The nanobody covered a patch of the chemotaxis protein CheX from Breoghania made up of the N-terminal strand, the face of a neighbouring helix and a few loop residues. The strand offered exposed backbone and hydrophobic side chains, while the helix face had a mostly nonpolar middle with acidic residues at both ends. All structures and binding outcomes described here were computed, and none was measured.

The target sequence, possibly one domain of the protein, was: MLIINLPEHLDIEAASDLKATLTAEDGGDRAVCVNAQQVSRVGTACIQVLLSAGRSLSTEGRTFTINAPSPAFLAACADLGLVEELQRWSTD

The starting nanobody was: EVQLVESGGGLVEAGGSLRLSCVASGLIFSEKDMAWFRQVPGQEREFVSHIRSNGGSTYYADSVKGRFTISRDNAKNAMYLQMNELKPDDTAVYYCAALRINVNDPEREKFYKFWGQGTQVTVSS

This is the structural model for those sequences.
């Protein structure tokens, strides 16, 4: 299982880094778990990268989860109308 | 701008010791998992050691386990590699590297975004 630990600030640069990390995992067969407990500030670009990854991994039959989302992460998802998508990939 | 600067390399006889330093600037060092890699000309970079951002977990390649110790001082934005019982096979350019995003897979070169210029370590027989 690949575990990705999101940084505190999910800005444009973090979105690029996250996309590159997920792309380096392309063609693998590992489940992907994203830990979001440290997140305090969320940009839309990172959320879009996570949604794209979740869709791609689901198409490949690979597990994608977002674990321990912080209050800031949850609020950002709610503001974007993405609570159902978040619940689909949540372990809780 | 992110910069990683290695120092402490040099020429040493087999069985000797060296201590490498890496000083970072332009990033939040306390949030970044860090690693040492090494490279012999004409070969791919080889993973040496990894240390988590909090200093609590360390990981070593089998070829250096028991001889090398990685450490960090987040107050100084610095990471160190203490190399003991050096062998000619340890001869390489040593690179300090910082992860793109912290992951549990520390050995894969392509997960690292920032790299230093390297410091040469030469171990004579």
């Amino acid at each position: 299982m690949l575990i990705i630990n999101l940084p505190e600030h999910l800005d444009i640069e973090a979105a690029s880094d996250l996309k590159a990390t997920l792309t380096a995992e392309d063609g693998g067969d590992r489940a992907v778990c994203v830990n979001a407990q440290q997140v305090s500030r969320v940009g839309t670009a990172c959320i879009q990268v996570l949604l794209s990854a979740g869709r791609s991994l689901s198409t490949e039959g690979r597990t994608f989860t977002i674990n321990a989302p912080s209050p800031a992460f949850l609020a950002a998802c709610a503001d974007l109308g993405l609570v159902e998508e978040l619940q689909r990939w949540s372990t809780d | 701008e992110v910069q990683l600067v290695e120092s402490g390399g040099g020429l040493v006889e087999a069985g000797g010791s060296l201590r490498l330093s890496c000083v970072a600037s332009g990033l939040i060092f306390s949030e970044k998992d860090m690693a040492w890699f090494r490279q012999v000309p004409g070969q791919e970079r080889e993973f040496v050691s990894h240390i988590r951002s909090n200093g609590g977990s360390t990981y070593y390649a089998d070829s250096v386990k028991g001889r090398f110790t990685i450490s960090r001082d987040n107050a100084k934005n610095a990471m160190y590699l203490q190399m003991n019982e050096l062998k000619p096979d340890d001869t390489a350019v040593y690179y300090c590297a910082a992860l793109r995003i912290n992951v549990n897979d520390p050995e894969r070169e392509k997960f690292y975004k920032f790299w230093g210029q390297g410091t040469q370590v030469t171990v004579s027989s």

Numbering runs sequentially along each chain and follows no antibody scheme. At the start, the binder's CDR3 supplied the interface: residues 101 to 104 lay along the target's strand, and R100 and residues 108 to 113 met the helix. Every replacement was in the binder. Each candidate was built from, and compared with, the best design so far, called the reference.

Candidate 1 combined I101V and K110I in CDR3 and was predicted to be harmless. Isoleucine 101 had rested against target P7, D17, L18 and T21, between strand and helix. The smaller valine kept D17 and picked up I4. I110 still touched target A24 but lost the lysine's hydrogen bond to that residue's backbone, which suggested the bond was dispensable here.

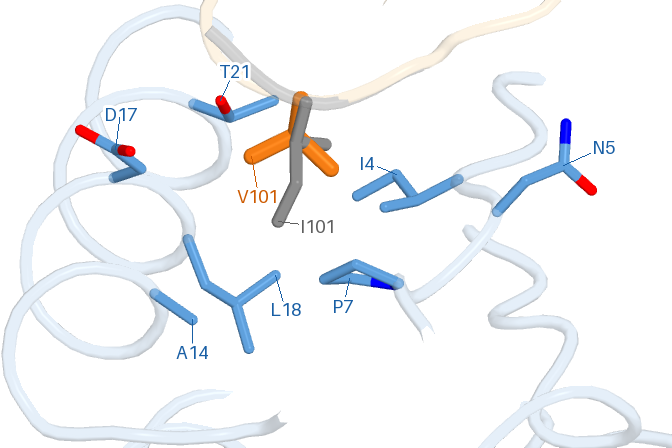
I101V beside target I4, P7, D17, L18 and T21, with the old side chain gray, the new one orange and target residues blue. The close-ups each come from a single predicted structure, whose polar contacts are dashed; the description keeps to bonds found in a majority of the models.

Candidate 2 carried D105S, R108E, K110P and F111A, and predicted binding was reduced. S105 only grazed target R30, where the aspartate had formed a salt bridge. The other new residues lost their hold on the target, removing R108's salt bridge to E25, the hydrogen bonds to A24 and F111's cover over L2, T21 and A24. This end of CDR3 had largely let go, though no single replacement could be blamed.

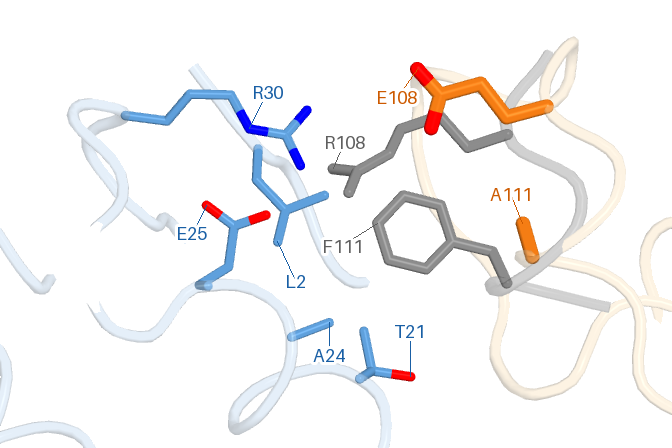
F111A and R108E with target L2, T21, A24, E25 and R30.

With K110Y and F111D, candidate 3 left predicted binding unchanged. Y110 leaned on target A24, while D111 gave up all the phenylalanine's contacts, and R108 lost its hydrogen bond to A24. Trading a well-seated aromatic ring for a charge would normally be costly, and the contacts did not explain why it was tolerated.

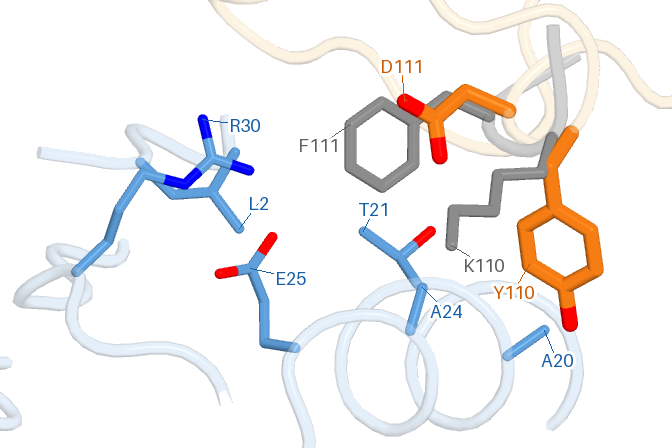
F111D and K110Y with target L2, A20, T21, A24 and E25.

Candidate 4, V103F alone, was predicted to impair binding. The ring kept the valine's contacts with L2 and I4 on the target's strand and reached T21 as well. However, binder F111 lost L2 and R108 lost its bond to A24, while K110 found a salt bridge with target D26. The bulky ring probably displaced its neighbours, costing more than it added.

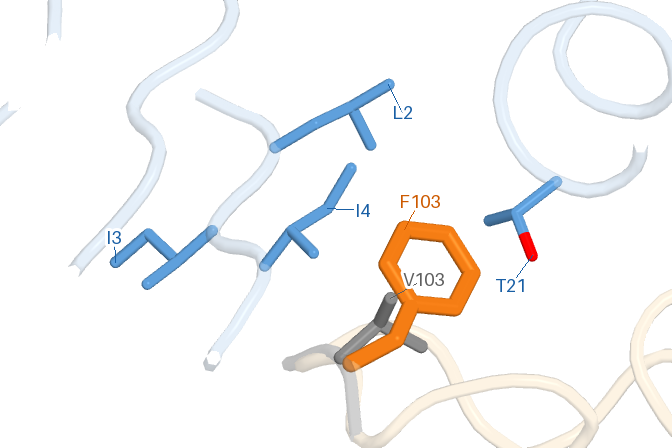
V103F with target L2, I3, I4 and T21.

Candidate 5 paired I101L with K110V, and predicted binding was about the same. Leucine kept target D17 and L18 and exchanged P7 and T21 for I4. V110 touched A24 without hydrogen bonding to it. As in candidate 1, aliphatic side chains appeared acceptable at both positions.

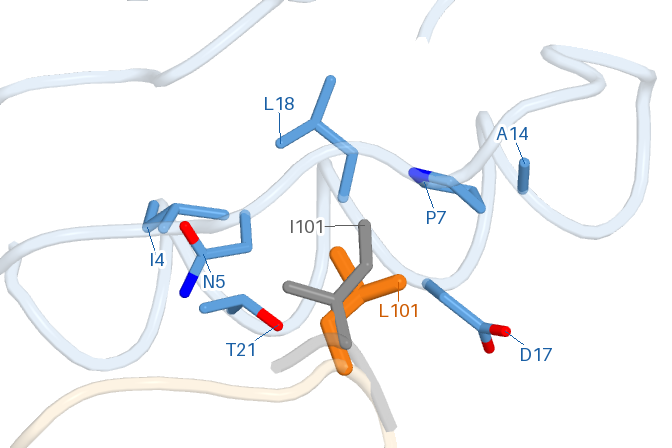
I101L with target I4, P7, D17, L18 and T21.

R108F and F111S, in candidate 6, were predicted to be very harmful. Neither new residue held on to the target, so the links from 108 to target A24 and E25 vanished along with the hydrophobic cover from 111. Binder K110 also stopped resting on A24. Together with candidates 2 and 3, this suggested that the loop could spare F111 more easily than it could spare both anchors.

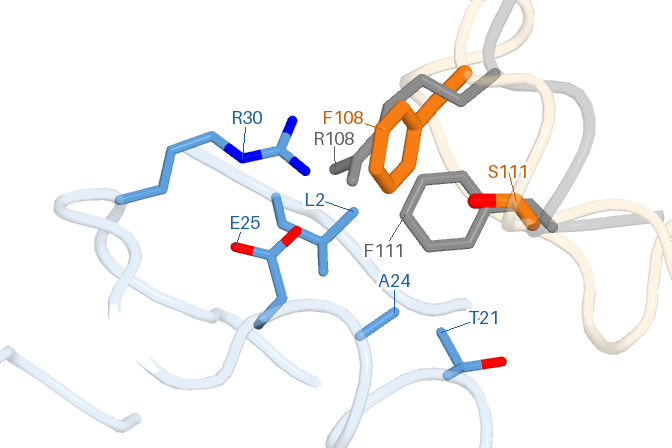
F111S and R108F with target L2, T21, A24, E25 and R30.

Candidate 7 introduced D105W, which was predicted to be harmless. The tryptophan merely brushed target M1, and the salt bridge to R30 was gone. Binder R108 also lost its bonds to target A24 and E25. These polar links at the rim apparently mattered little while the rest of the loop stayed put, perhaps because water competes well for exposed charges.

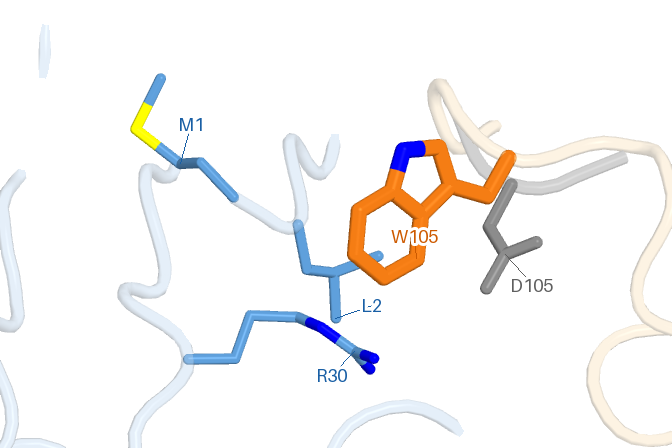
D105W with target M1, L2 and R30.

Predicted binding was unchanged by K110R in candidate 8. Arginine kept the positive charge but made only glancing contact with target A24 and no hydrogen bond to its backbone. Position 110 again looked permissive.

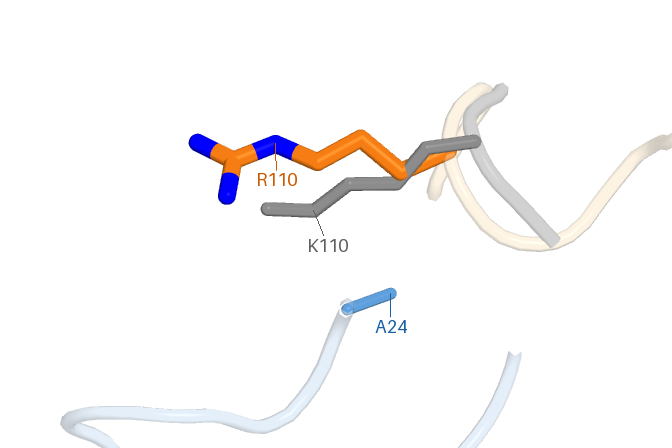
K110R with target A24.

Candidate 9 joined K32R in CDR1 to I101L and was predicted to improve binding. Leucine lay against target I4, P7, D17 and L18, trading the isoleucine's helix contact at T21 for one on the strand, and binder N102 gained a backbone hydrogen bond to target N5. Neither lysine nor arginine at 32 had a lasting contact in this comparison. Closer seating on the strand was a plausible cause, but I101L had brought no gain alongside K110V, so the credit stayed with the pair. This design became the reference.

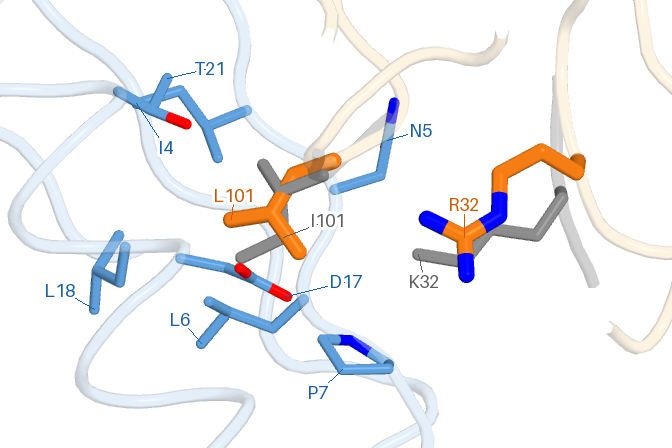
I101L and K32R with target I4, N5, P7, D17 and L18.

Candidate 10 made the replacements E31R, R100F, L101F and R108E, and was predicted to impair binding. F101 spread further, adding target L6, L10 and A14, F100 exchanged D17 for T21, and E108 paired with R30. Residue 31, in CDR1, stayed clear of the target. Binder R32 gained a salt bridge to target D17, but V103 lost I4, K113 lost E13 and N102 rearranged its bonding to N5. The new contacts may have come at the expense of better ones.

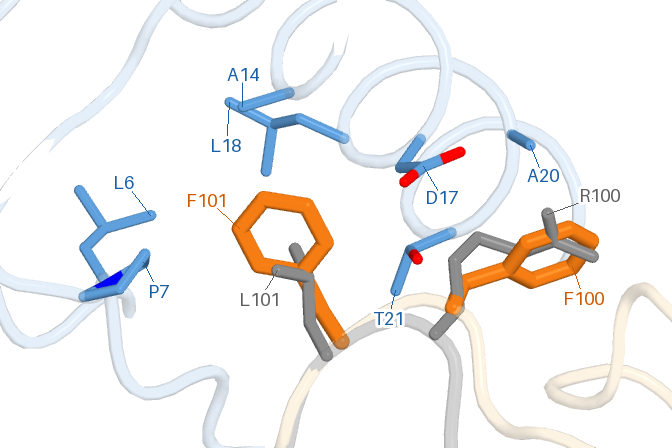
L101F and R100F with target L6, P7, A14, D17, L18, A20 and T21.

For candidate 11, with L101M, N102G, N104I and F111V, predicted binding was sharply reduced. The complex could not be modelled reliably, so no new contacts could be read. In the reference, N102 and N104 had paired backbone to backbone with target N5 and I3, and the N104 side chain had bonded to the backbone of M1 and I3. Isoleucine cannot make those side-chain bonds and glycine loosens a backbone, so the strand pairing may have failed.

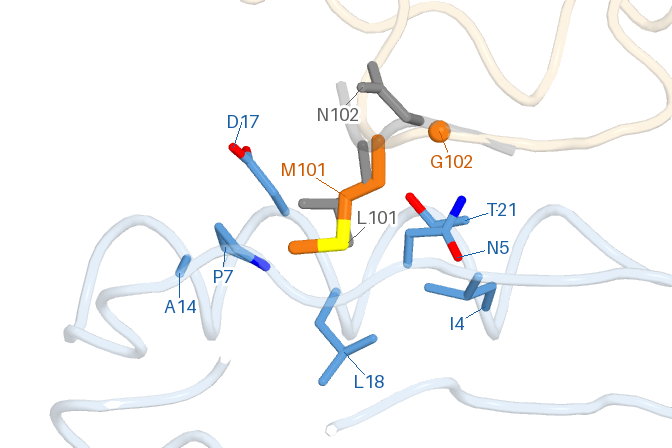
L101M and N102G with target I4, N5, P7, D17 and L18.

Candidate 12 tried V103M and was predicted to be harmless. Methionine skimmed target L2 through N5, whereas valine had sat against L2 and I4. Binder N102 lost a hydrogen bond to N5, and F111 lost L2. That last loss had also occurred with V103F, so it could not alone explain the earlier penalty. A flexible chain may simply have been easier to accommodate than a rigid ring.

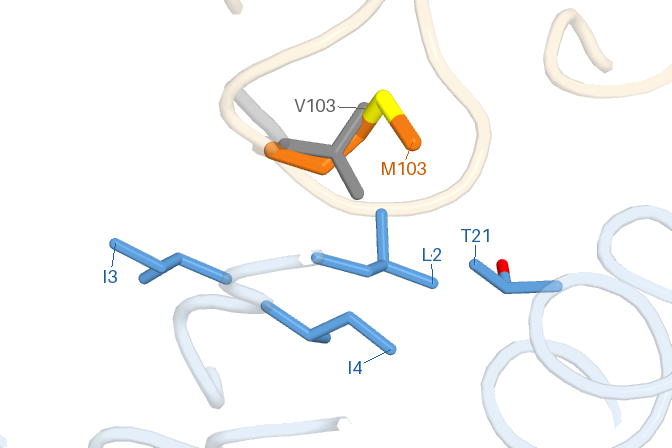
V103M with target L2, I3, I4 and T21.

Candidate 13, carrying L101W and N104I, was predicted to impair binding severely. Again there was no trustworthy model of the complex. Tryptophan may have been too large for the space between the target's strand and helix, and isoleucine removed the amide that had bonded to target M1 and I3. N104I was shared with candidate 11, making it a suspect, although it was never tried alone.

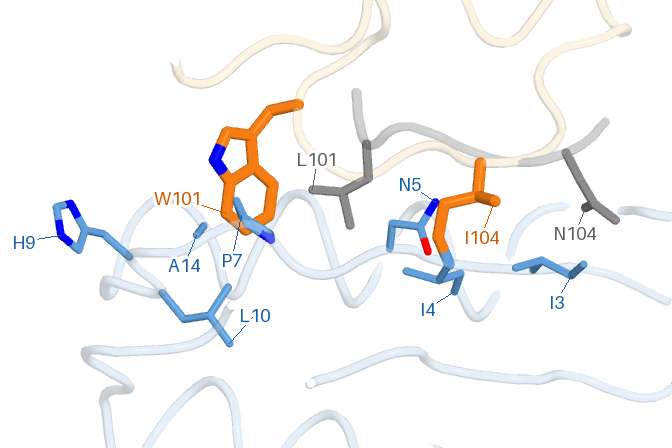
L101W and N104I with target I3, I4, N5, P7, L10 and A14.

The single replacement K113Y, candidate 14, was predicted to be very harmful. The lysine, late in CDR3, had formed salt bridges with E13 and D17 on the target's helix, and tyrosine engaged neither. Binder R100 took up a salt bridge with D17, and K110 replaced R108 in bonding to A24, without making up the loss. This acidic pair appeared to need a positive partner at 113.

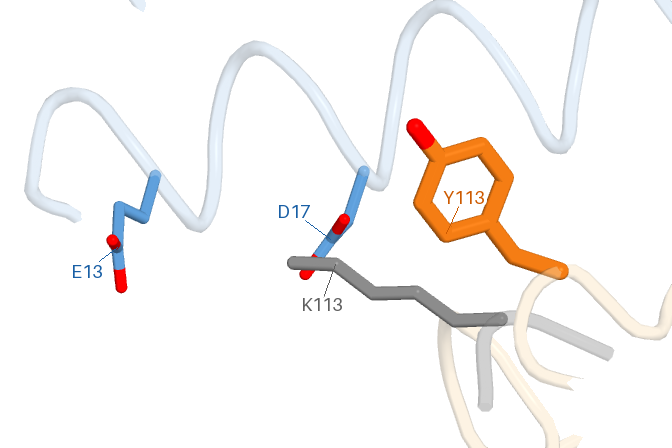
K113Y with target E13 and D17.

Candidate 15 combined N102F and V103L, and predicted binding was greatly reduced. The binder's placement was too uncertain to assign contacts. Both replacements added bulk where CDR3 had run closely beside target L2, I4 and N5, and crowding there could have prevented the backbones from pairing.

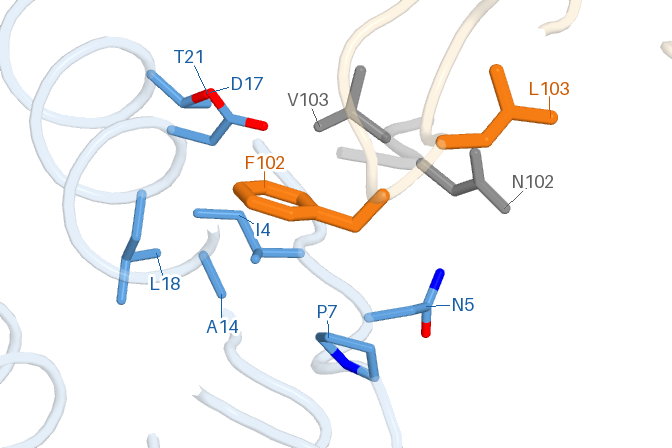
N102F and V103L with target I4, N5, P7, D17 and L18.

N102S by itself, in candidate 16, was predicted to improve binding. Serine preserved the backbone-to-backbone bond with target N5. In place of the asparagine's other bond, made through its backbone, it hydrogen bonded through its side chain and nestled against N5. A short polar group seemed to suit this close approach to the strand. The design became the reference, now carrying K32R, I101L and N102S.

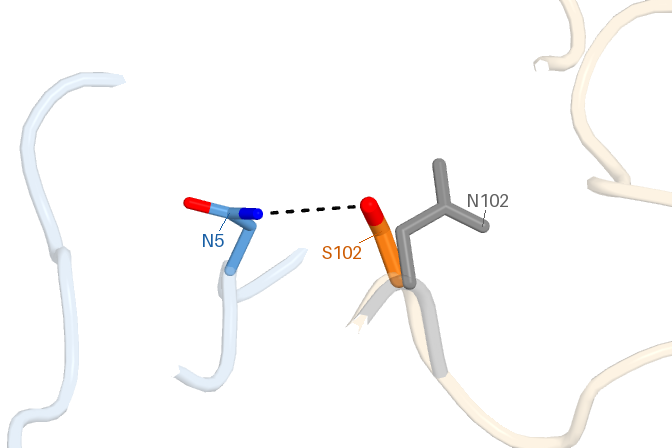
N102S with target N5.

Candidate 17 brought together I28T, R52S, R100Y and R108E, and predicted binding was improved. Positions 28 in CDR1 and 52 in CDR2 were away from the target before and after, and Y100 touched target D17 and A20 as the arginine had. At 108, an arginine close to the like-charged target R30 became a glutamate that formed a salt bridge with it. Binder K110 took over the bonds to target E25 and A24, though it now lay near R30 itself.

Better charge matching was a reasonable explanation, but R108E had also been part of candidates 2 and 10, so any benefit probably depended on its surroundings. All of these replacements were carried into the new reference.

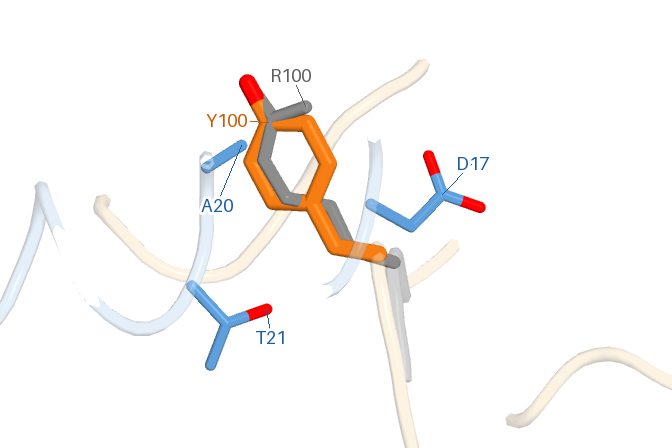
R100Y with target D17, A20 and T21.

Candidate 18, with Y100W and E108G, was predicted to impair binding greatly. Tryptophan touched the same target residues as tyrosine, D17 and A20. Glycine lost the salt bridge to R30, and binder K110 lost its bonds to A24 and E25. The contacts pointed towards a loosening of the loop around 108, although a cost from the larger ring could not be excluded.

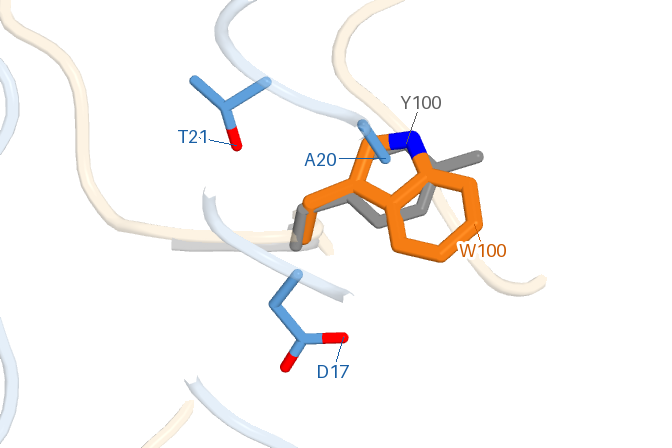
Y100W with target D17, A20 and T21.

R32N and S102W, in candidate 19, were predicted to be very harmful, and no dependable bound arrangement emerged. In the reference, R32 had by now settled into salt bridges with target E13 and D17, which a neutral asparagine could not make. Tryptophan put a large ring where serine had fitted against target N5. Either change could have been responsible.

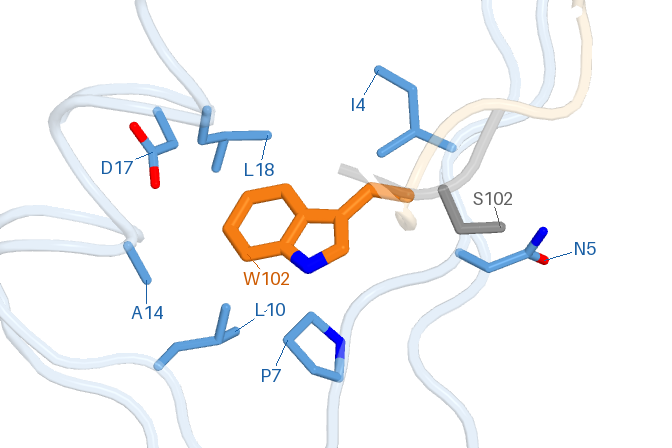
S102W with target I4, N5, P7, D17 and L18.

The best design overall was candidate 17, which differed from the start by I28T, K32R, R52S, R100Y, I101L, N102S and R108E. Its interface was modelled with confidence, and its predicted binding was much better than that of the starting nanobody.

Its sequence was: EVQLVESGGGLVEAGGSLRLSCVASGLTFSERDMAWFRQVPGQEREFVSHISSNGGSTYYADSVKGRFTISRDNAKNAMYLQMNELKPDDTAVYYCAALYLSVNDPEEEKFYKFWGQGTQVTVSS

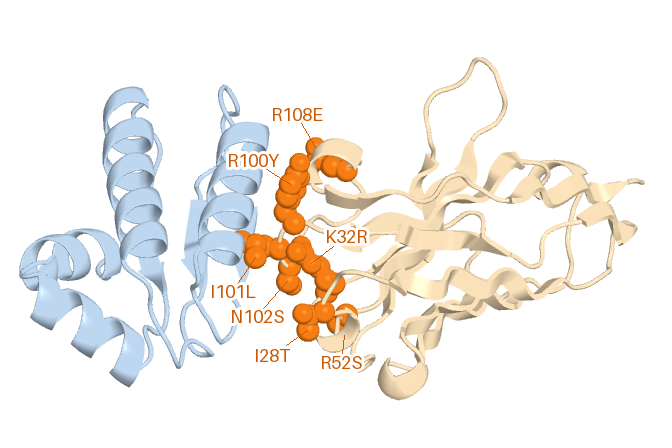
The final complex, with the target pale blue, the binder pale orange and side chains that differ from the start as orange spheres.

Taken together, the predictions favored a CDR3 that paired closely with the target's N-terminal strand. That meant an aliphatic residue such as leucine at 101 between strand and helix, a small polar serine at 102 against target N5, a modest hydrophobic residue at 103 against L2 and I4, and asparagine at 104 bonding to the backbone of M1 and I3. Every candidate with an aromatic ring at 101, 102 or 103 lost predicted binding, as did both that replaced N104, though only V103F was tested alone.

On the helix, the predictions favored positive charge facing target E13 and D17, most clearly from K113, with R32 alongside it and Y100 resting on D17 and A20. At the far end they favored a charged residue at 108, in the best design a glutamate facing target R30, with F111 covering L2, T21 and A24. Positions 105 and 110 were forgiving in the earlier references. The changes to avoid, by these predictions, were crowding the strand, removing the charge at 113, and giving up the contacts of 108 and 111 together.